A glutamate one helical turn from a histidine marks this site on the mycothiol-dependent maleylpyruvate isomerase metal-binding domain-containing protein from Mycobacteriales. The binder is a 63-residue, three-helix miniprotein. Every structure and binding effect here is computed, not measured.

Target: MTVTDADLRLLSRATDGFGAVLARTDLTGDDASRCAGWTFRDVANHVLGGAIRYEHYFAGGDPAEVAWSRTHDHAGDDAAAAHRRLSAALDARIVGHRDSAITLHHPLADIDVPTLLVLRVQELVLHGWDIASVAAPAVAIDPELGAFLLERGAPVRALLRDHGALGPASDAGTSDAGDSLTARVLAAWGRGL

Starting binder: MDEEKERAKKLLKEMAEEMLEEILESSDDDDVEEEASVMYRYLKEIENADEEDLKNFIWWFLV

Folding the sequences together gives this model.
């Protein structure tokens, strides 16, 4: 029901992590990300536009009114700077509504503020990996963020699966054992290796 | 199978066409051509998409 201080710290940590990926990545080419069909720039623009969309939902806005955010080049000449600016605006809305019972009309479902936060962290962490792991295949997902996503992410994965954006749960493979936290997160989100 | 893939492609084409219509109505005239070109590119890519590409297009449209 409520966004905790710990949740906000993890959101800030995820936001900084994605910003660091953008700052060290050349987005000008057609480099393919780990998200099949998406270039690095497509991934960046998706995450950047997501901040605009998620902020719009706090205003009770119709998702159709921000459809342009999915096709606009938000990255520009300095994607990391754009990311900081757009994320700050979204994060201010999350902070201001941390105790609110507002319903947010996300295209996947009507959701609450804690669920939107989990969606945002998922976008920052998984899409950060989709870029960073191309040059560094062994790059790890931050352990705190990975644990958070495994603990809080099952409802969001179910929404993605119900819409066909993620494969059946049986395909995810619930490997545990000595698998790294990174491997467990990737498997849960259909980043099969 | 082929029928499931064709249903997914049909859904994605419908979502892309709806989004294109919204872009043409809502966008600033300066941005309309560039934004529409993204949708035209996706419509072409959806036609030849494999199963993994289709999942990611759905993610792109909904998340």
């Amino acid at each position: 029901m409520t966004v905790t201080d710990a949740d906000l710290r993890l959101l800030s940590r995820a936001t900084d992590g994605f910003g660091a990926v953008l700052a060290r990545t050349d987005l000008t080419g057609d480099d393919a990300s780990r998200c099949a069909g998406w270039t690095f720039r497509d991934v960046a623009n998706h995450v950047l536009g997501g901040a605009i969309r998620y902020e719009h939902y706090f205003a009770g806005g119709d998702p159709a009114e921000v459809a342009w955010s999915r096709t606009h080049d938000h990255a520009g000449d300095d994607a990391a700077a754009a990311h900081r600016r757009l994320s700050a605006a979204l994060d201010a809305r999350i902070v201001g509504h941390r105790d609110s019972a507002i319903t947010l009309h996300h295209p996947l479902a009507d959701i609450d503020v804690p669920t939107l936060l989990v969606l945002r962290v998922q976008e920052l962490v998984l899409h950060g990996w989709d870029i960073a792991s191309v040059a560094a295949p062994a790059v790890a997902i931050d352990p705190e963020l990975g644990a958070f996503l495994l603990e809080r992410g099952a409802p969001v994965r179910a929404l993605l699966r119900d819409h066909g954006a993620l494969g059946p749960a049986s395909d995810a493979g619930t490997s545990d054992a000595g698998d790294s936290l990174t491997a467990r997160v990737l498997a849960a989100w259909g980043r099969g290796l | 199978m082929d029928e499931e893939k064709e249903r997914a492609k049909k859904l994605l084409k419908e979502m892309a066409e709806e989004m294109l219509e919204e872009i043409l109505e809502s966008s600033d005239d300066d941005d309309v051509e560039e934004e529409a070109s993204v949708m035209y590119r996706y419509l072409k890519e959806i036609e030849n998409a494999d199963e993994e590409d289709l999942k990611n297009f759905i993610w792109w449209f909904l998340v």

In each round, a script makes swaps in the parent sequence, the best binder so far.

## Round 1

Problem: Does the E22D+K55R variant hold on to the target more tightly?

Solution: Seemingly not; its predicted grip stays similar. In helix 1, the shorter D22 loses a faint touch on target A64 and A67. In helix 3, K55 meets target A165, while the longer arginine also reaches L166 and G167. Binder D31 gains a hydrogen bond to target H72, yet the parent sequence stands.

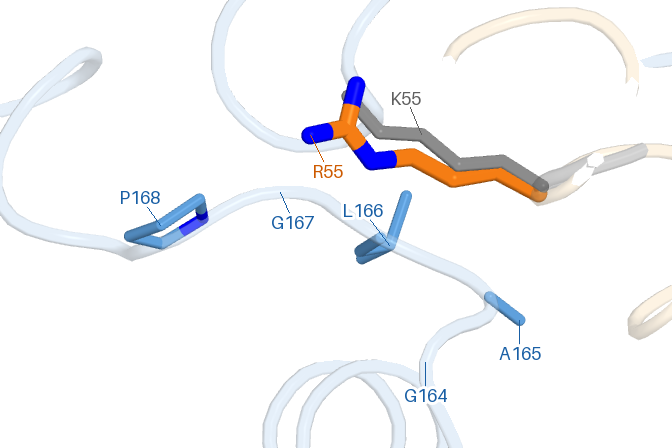
K55R beside target A165, L166 and G167, with the old side chain gray, the new one orange and target residues blue. These views use one predicted model apiece and draw its polar contacts as dashes; only those that persist from model to model count as bonds in the text.

## Round 2

Problem: Determine whether binding rises after E35D+F61R.

Solution: No, predicted binding falls sharply, and the binder cannot be placed reliably. In the parent sequence, E35 in helix 2 lies against target T71 and hydrogen-bonds to H72, while F61 in helix 3 bonds to target R70 through its backbone. An arginine near R70 might be repelled, but the swaps cannot be separated.

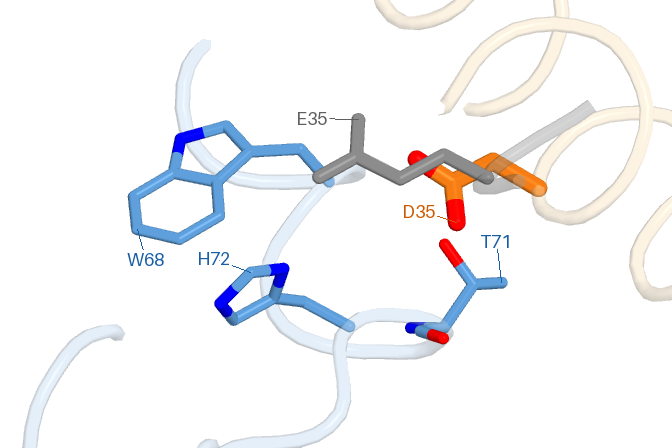
E35D with target W68, T71 and H72.

## Round 3

Problem: If D28A+W60R were the only difference from the parent sequence, would binding remain the same?

Solution: No, it is predicted to decrease, leaving the pose uncertain. Loop residue D28 has no lasting contact, whereas W60 in helix 3 rests against target W38, R70 and T71. Losing that broad ring may matter in this sequence.

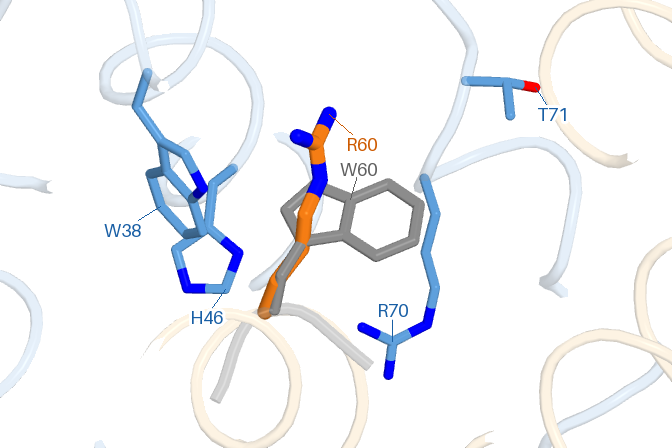
W60R with target W38, R70 and T71.

## Round 4

Problem: Does the E35I+L62F variant hold on to the target more tightly?

Solution: Seemingly not; its modelled grip loosens, and no dependable pose emerges. Isoleucine cannot make E35's hydrogen bond to target H72. Phenylalanine may crowd the space that L62, in helix 3, fills beside target L108 and H163.

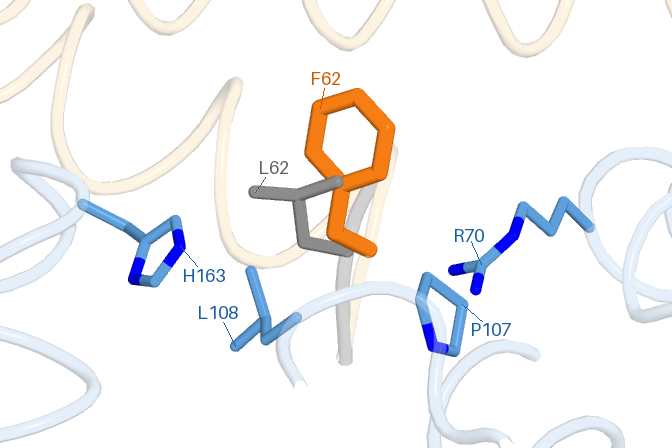
L62F with target P107, L108 and H163.

## Round 5

Problem: Determine whether binding rises after E22W+N56M.

Solution: No, predicted binding stays flat. W22 merely grazes target W68. In helix 3, N56 touches target C35 and W38 and hydrogen-bonds to the A36 backbone. Methionine covers the same residues without that bond, perhaps compensating with nonpolar contact. Neither swap is kept.

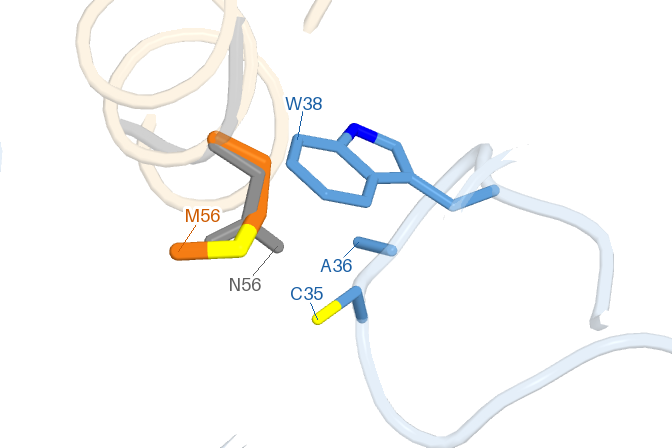
N56M with target C35, A36 and W38.

## Round 6

Problem: If K55W+V63L were the only difference from the parent sequence, would binding remain the same?

Solution: No, it is expected to decrease, and the binder's placement becomes doubtful. K55 lies against target A165, and the terminal V63 against target E123. Both replacements are bulkier, so either may fit poorly.

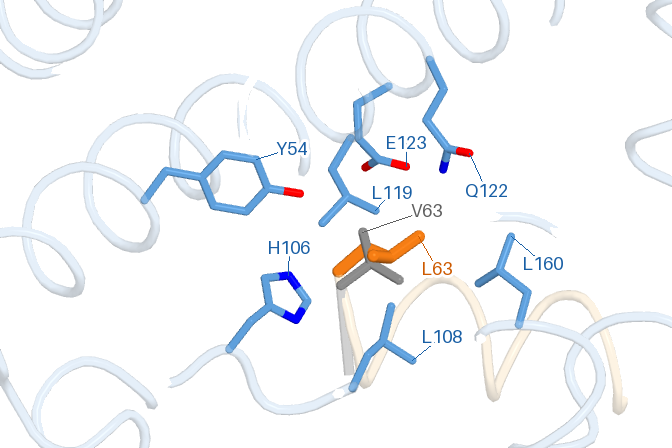
V63L with target Y54, L108, Q122 and E123.

## Round 7

Problem: Does the Y42W+K55R variant hold on to the target more tightly?

Solution: Seemingly yes; predicted binding improves. In helix 2, binder Y42 only brushes target D42, while the larger tryptophan settles against it. R55 again extends from target A165 to L166 and G167. Added surface may explain the gain, though K55R brought none alongside E22D. Both swaps enter the parent sequence.

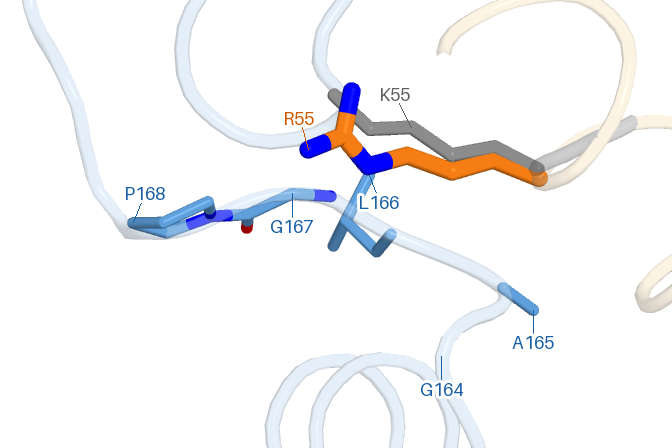
K55R along target A165, L166 and G167.

## Round 8

Problem: Determine whether binding rises after E35A+W42P+E52L.

Solution: No, predicted binding falls. A35 loses the bond to target H72 and hardly reaches T71. P42 gives up target D42, and proline, lacking a backbone NH, may disrupt helix 2. In helix 3, L52 touches target A36 just as E52 does.

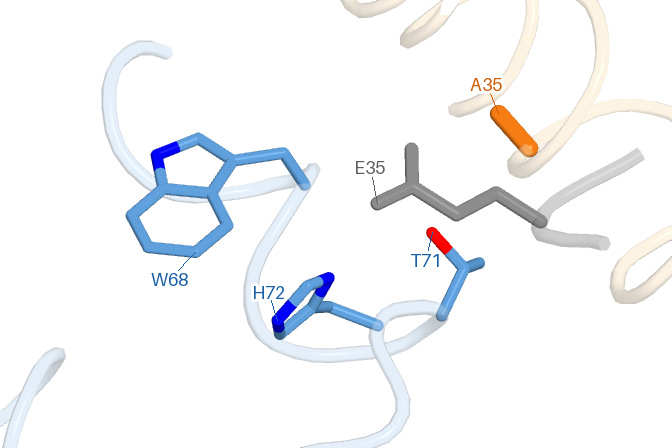
E35A with target W68, T71 and H72.

## Round 9

Problem: If R55A+F61D were the only difference from the parent sequence, would binding remain the same?

Solution: No, it is predicted to decrease steeply, with no trustworthy pose. Alanine lacks R55's reach along target A165 to G167. F61's bond to target R70 needs only backbone, but the ring might support the binder's own fold, which would also fit round 2.

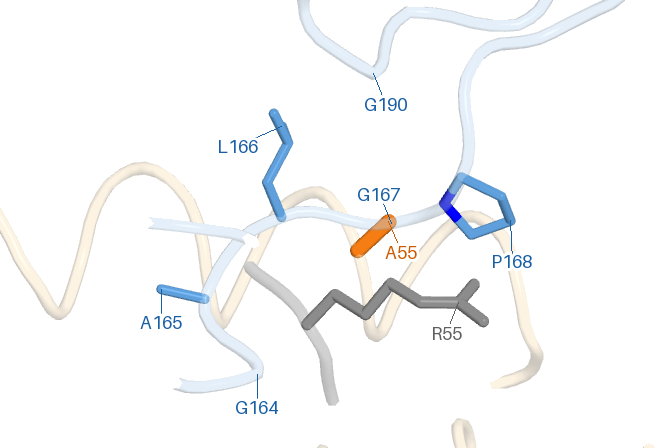
R55A with target A165, L166 and G167.

## Round 10

Problem: Does the I58N+W59F variant hold on to the target more tightly?

Solution: Seemingly not; its computed grip loosens greatly, and the pose is unresolved. In helix 3, I58 covers target G164 and A165, while W59 nestles against target Q122, E123 and L160 and hydrogen-bonds to E123. Asparagine is less hydrophobic than isoleucine, and phenylalanine lacks tryptophan's ring NH donor. Either loss could matter.

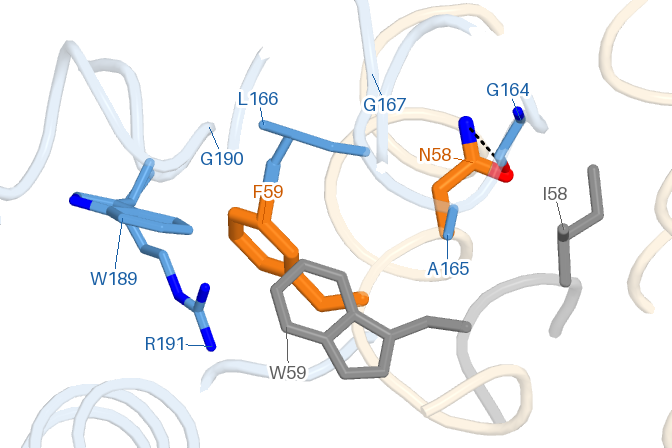
I58N+W59F with target G164, A165, L166 and W189.

## Round 11

Problem: Determine whether binding rises after E35A+E45N.

Solution: No, predicted binding stays flat. A35 keeps target T71 but not H72, and N45 in helix 2 loses a slight touch on target G37. Binder I23 shifts from target T71 to A67 and W68. The H72 bond thus looks dispensable, suggesting that round 8 suffered from its other swaps. The parent sequence stays.

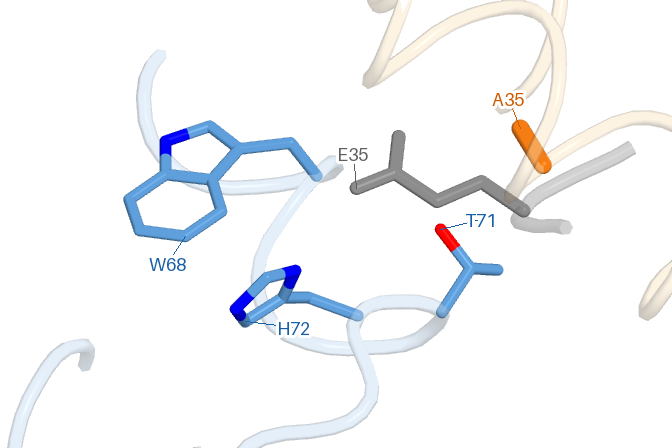
E35A beside target T71 and H72.

## Round 12

Problem: If E35Q+N48K were the only difference from the parent sequence, would binding remain the same?

Solution: No, it is predicted to increase. Glutamine keeps glutamate's length, drops its charge and hydrogen-bonds to target T71 instead of H72. Position 48, in helix 2, has no persistent contact before or after. Binder N56 also gains a backbone hydrogen bond to target W38. The pair is carried forward and shares the credit.

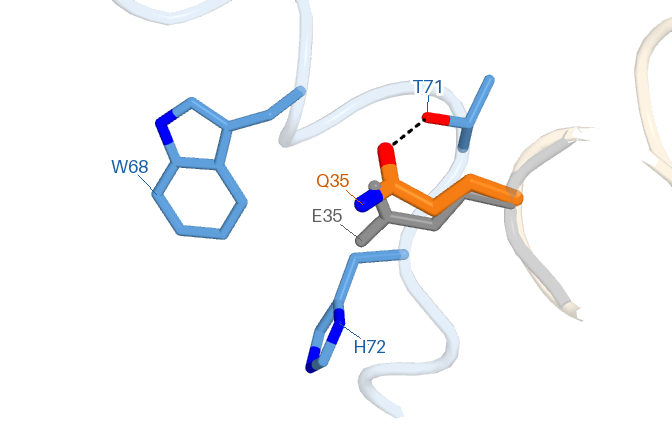
E35Q with target W68, T71 and H72.

## Round 13

Problem: Does the E22D+S27G+W60R variant hold on to the target more tightly?

Solution: Seemingly yes; the modelled grip tightens. D22 now meets target A64, and loop residue G27 skims target W68. R60 retains target W38 and the backbone bond to R70, gives up T71, reaches C35 and hydrogen-bonds to the A36 backbone. W60R was part of a loss in round 3, so its effect may depend on the accompanying sequence. All three swaps are kept.

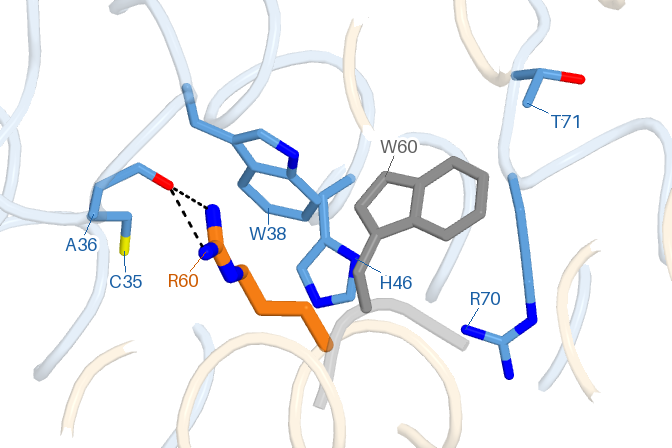
W60R with target C35, A36, W38 and R70.

## Round 14

Problem: Determine whether binding rises after I23Q+E45P+L62M.

Solution: No, predicted binding falls steeply. In helix 1, Q23 keeps target W68 and trades nonpolar contact with A67 for a bond to its backbone. P45 leaves target G37 and may kink helix 2. M62 adds target P107 to L108 and H163 but loses the backbone bond to R70. The contacts single out no culprit.

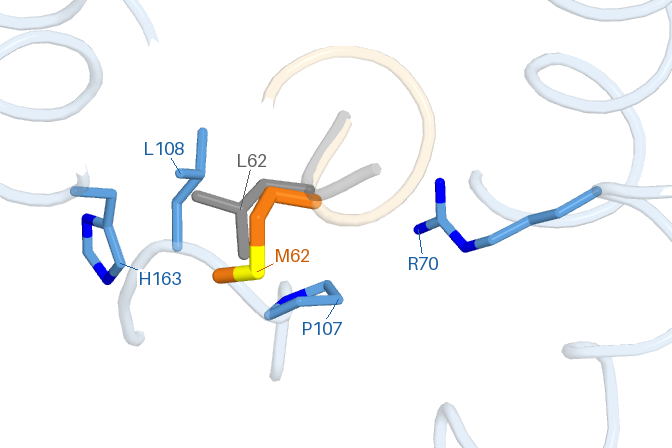
L62M with target R70, P107, L108 and H163.

## Round 15

Problem: If W42F+W59A were the only difference from the parent sequence, would binding remain the same?

Solution: No, a large decrease is predicted, without a credible pose. By now W42 rests on target W38 and T71, and phenylalanine offers less surface. Alanine cannot replace W59's contacts with target Q122, L126, L160 and W189, or its bond to E123. As in round 10, W59 looks important but is not tested alone.

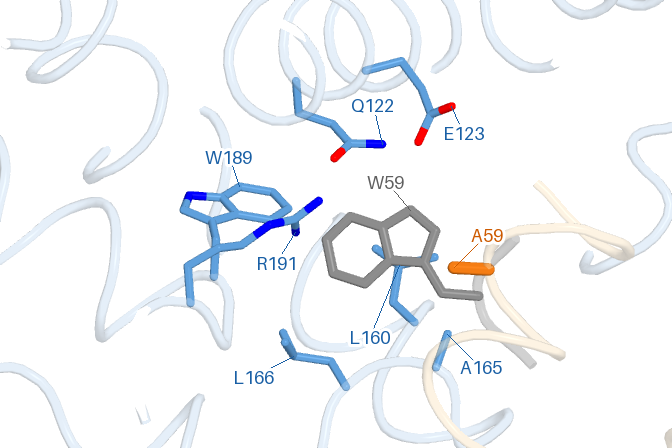
W59A with target Q122, E123, L160 and W189.

## Round 16

Problem: Does the Q35I+W42R variant hold on to the target more tightly?

Solution: Seemingly not; its predicted grip weakens greatly. I35 loses Q35's contact with target W68 and bond to T71, while R42 leaves target W38 and T71. Helix 1 also sheds contacts with target A64, A67 and R70, suggesting that this flank of the binder pulls away.

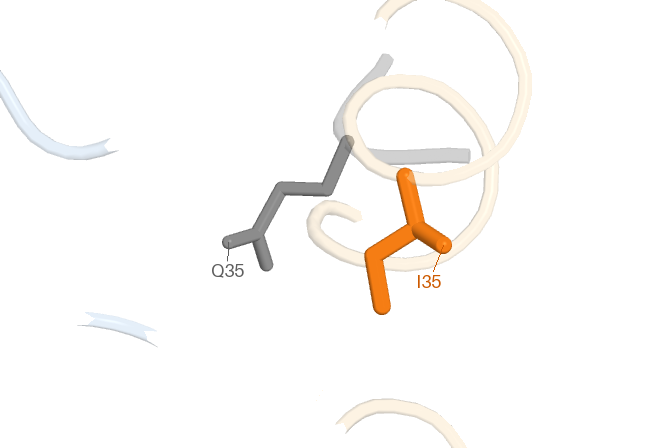
Q35I, with the old binder overlaid on the new pose and no target residue near enough to draw.

## Round 17

Problem: Determine whether binding rises after A8L+D53V.

Solution: Yes, predicted binding rises. L8 in helix 1 just reaches target G164, where alanine has no stable contact. In helix 3, D53 touches target A36, while valine also covers G37, and an uncharged side chain may suit these small residues better. Binder I23 and M39 regain target T71. Both swaps are kept.

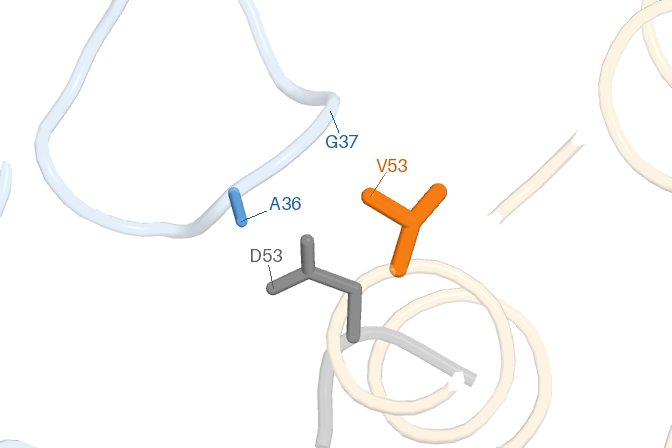
D53V with target A36 and G37.

## What the target wants

The best design combines A8L+E22D+S27G+E35Q+Y42W+N48K+D53V+K55R+W60R. It has a confidently modelled interface and is predicted to bind far better than the start.

Final binder: MDEEKERLKKLLKEMAEEMLEDILESGDDDDVEEQASVMYRWLKEIEKADEEVLRNFIWRFLV

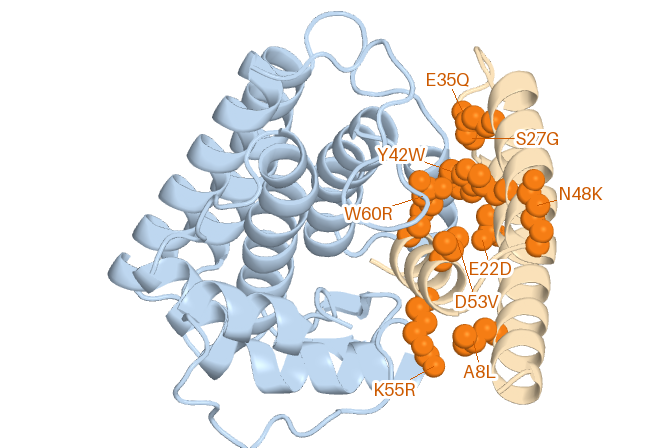
The final complex, with the target pale blue, the binder pale orange and changed side chains as orange spheres.

Since swaps always come in groups, preferences at single positions are inferences. The predictions favor an interface carried by helix 3. Position 59 suits tryptophan, which offers target L160 a broad ring and E123 a hydrogen bond. Position 55 suits a long arginine that bonds to the backbone of target G164 and L166. Arginine also fits at 60, where it ends up in a salt bridge with target D42. Nonpolar V53, I58, L62 and V63 cover nearby surface, while the backbones of F61 and L62 bond to target R70.

Around target W68 and T71, the predictions favor hydrophobic I23, a large aromatic W42 and a neutral hydrogen-bonding Q35. They argue against proline within helix 2, isoleucine at 35, smaller side chains at 59, charge at 61 and extra bulk at 62 or 63.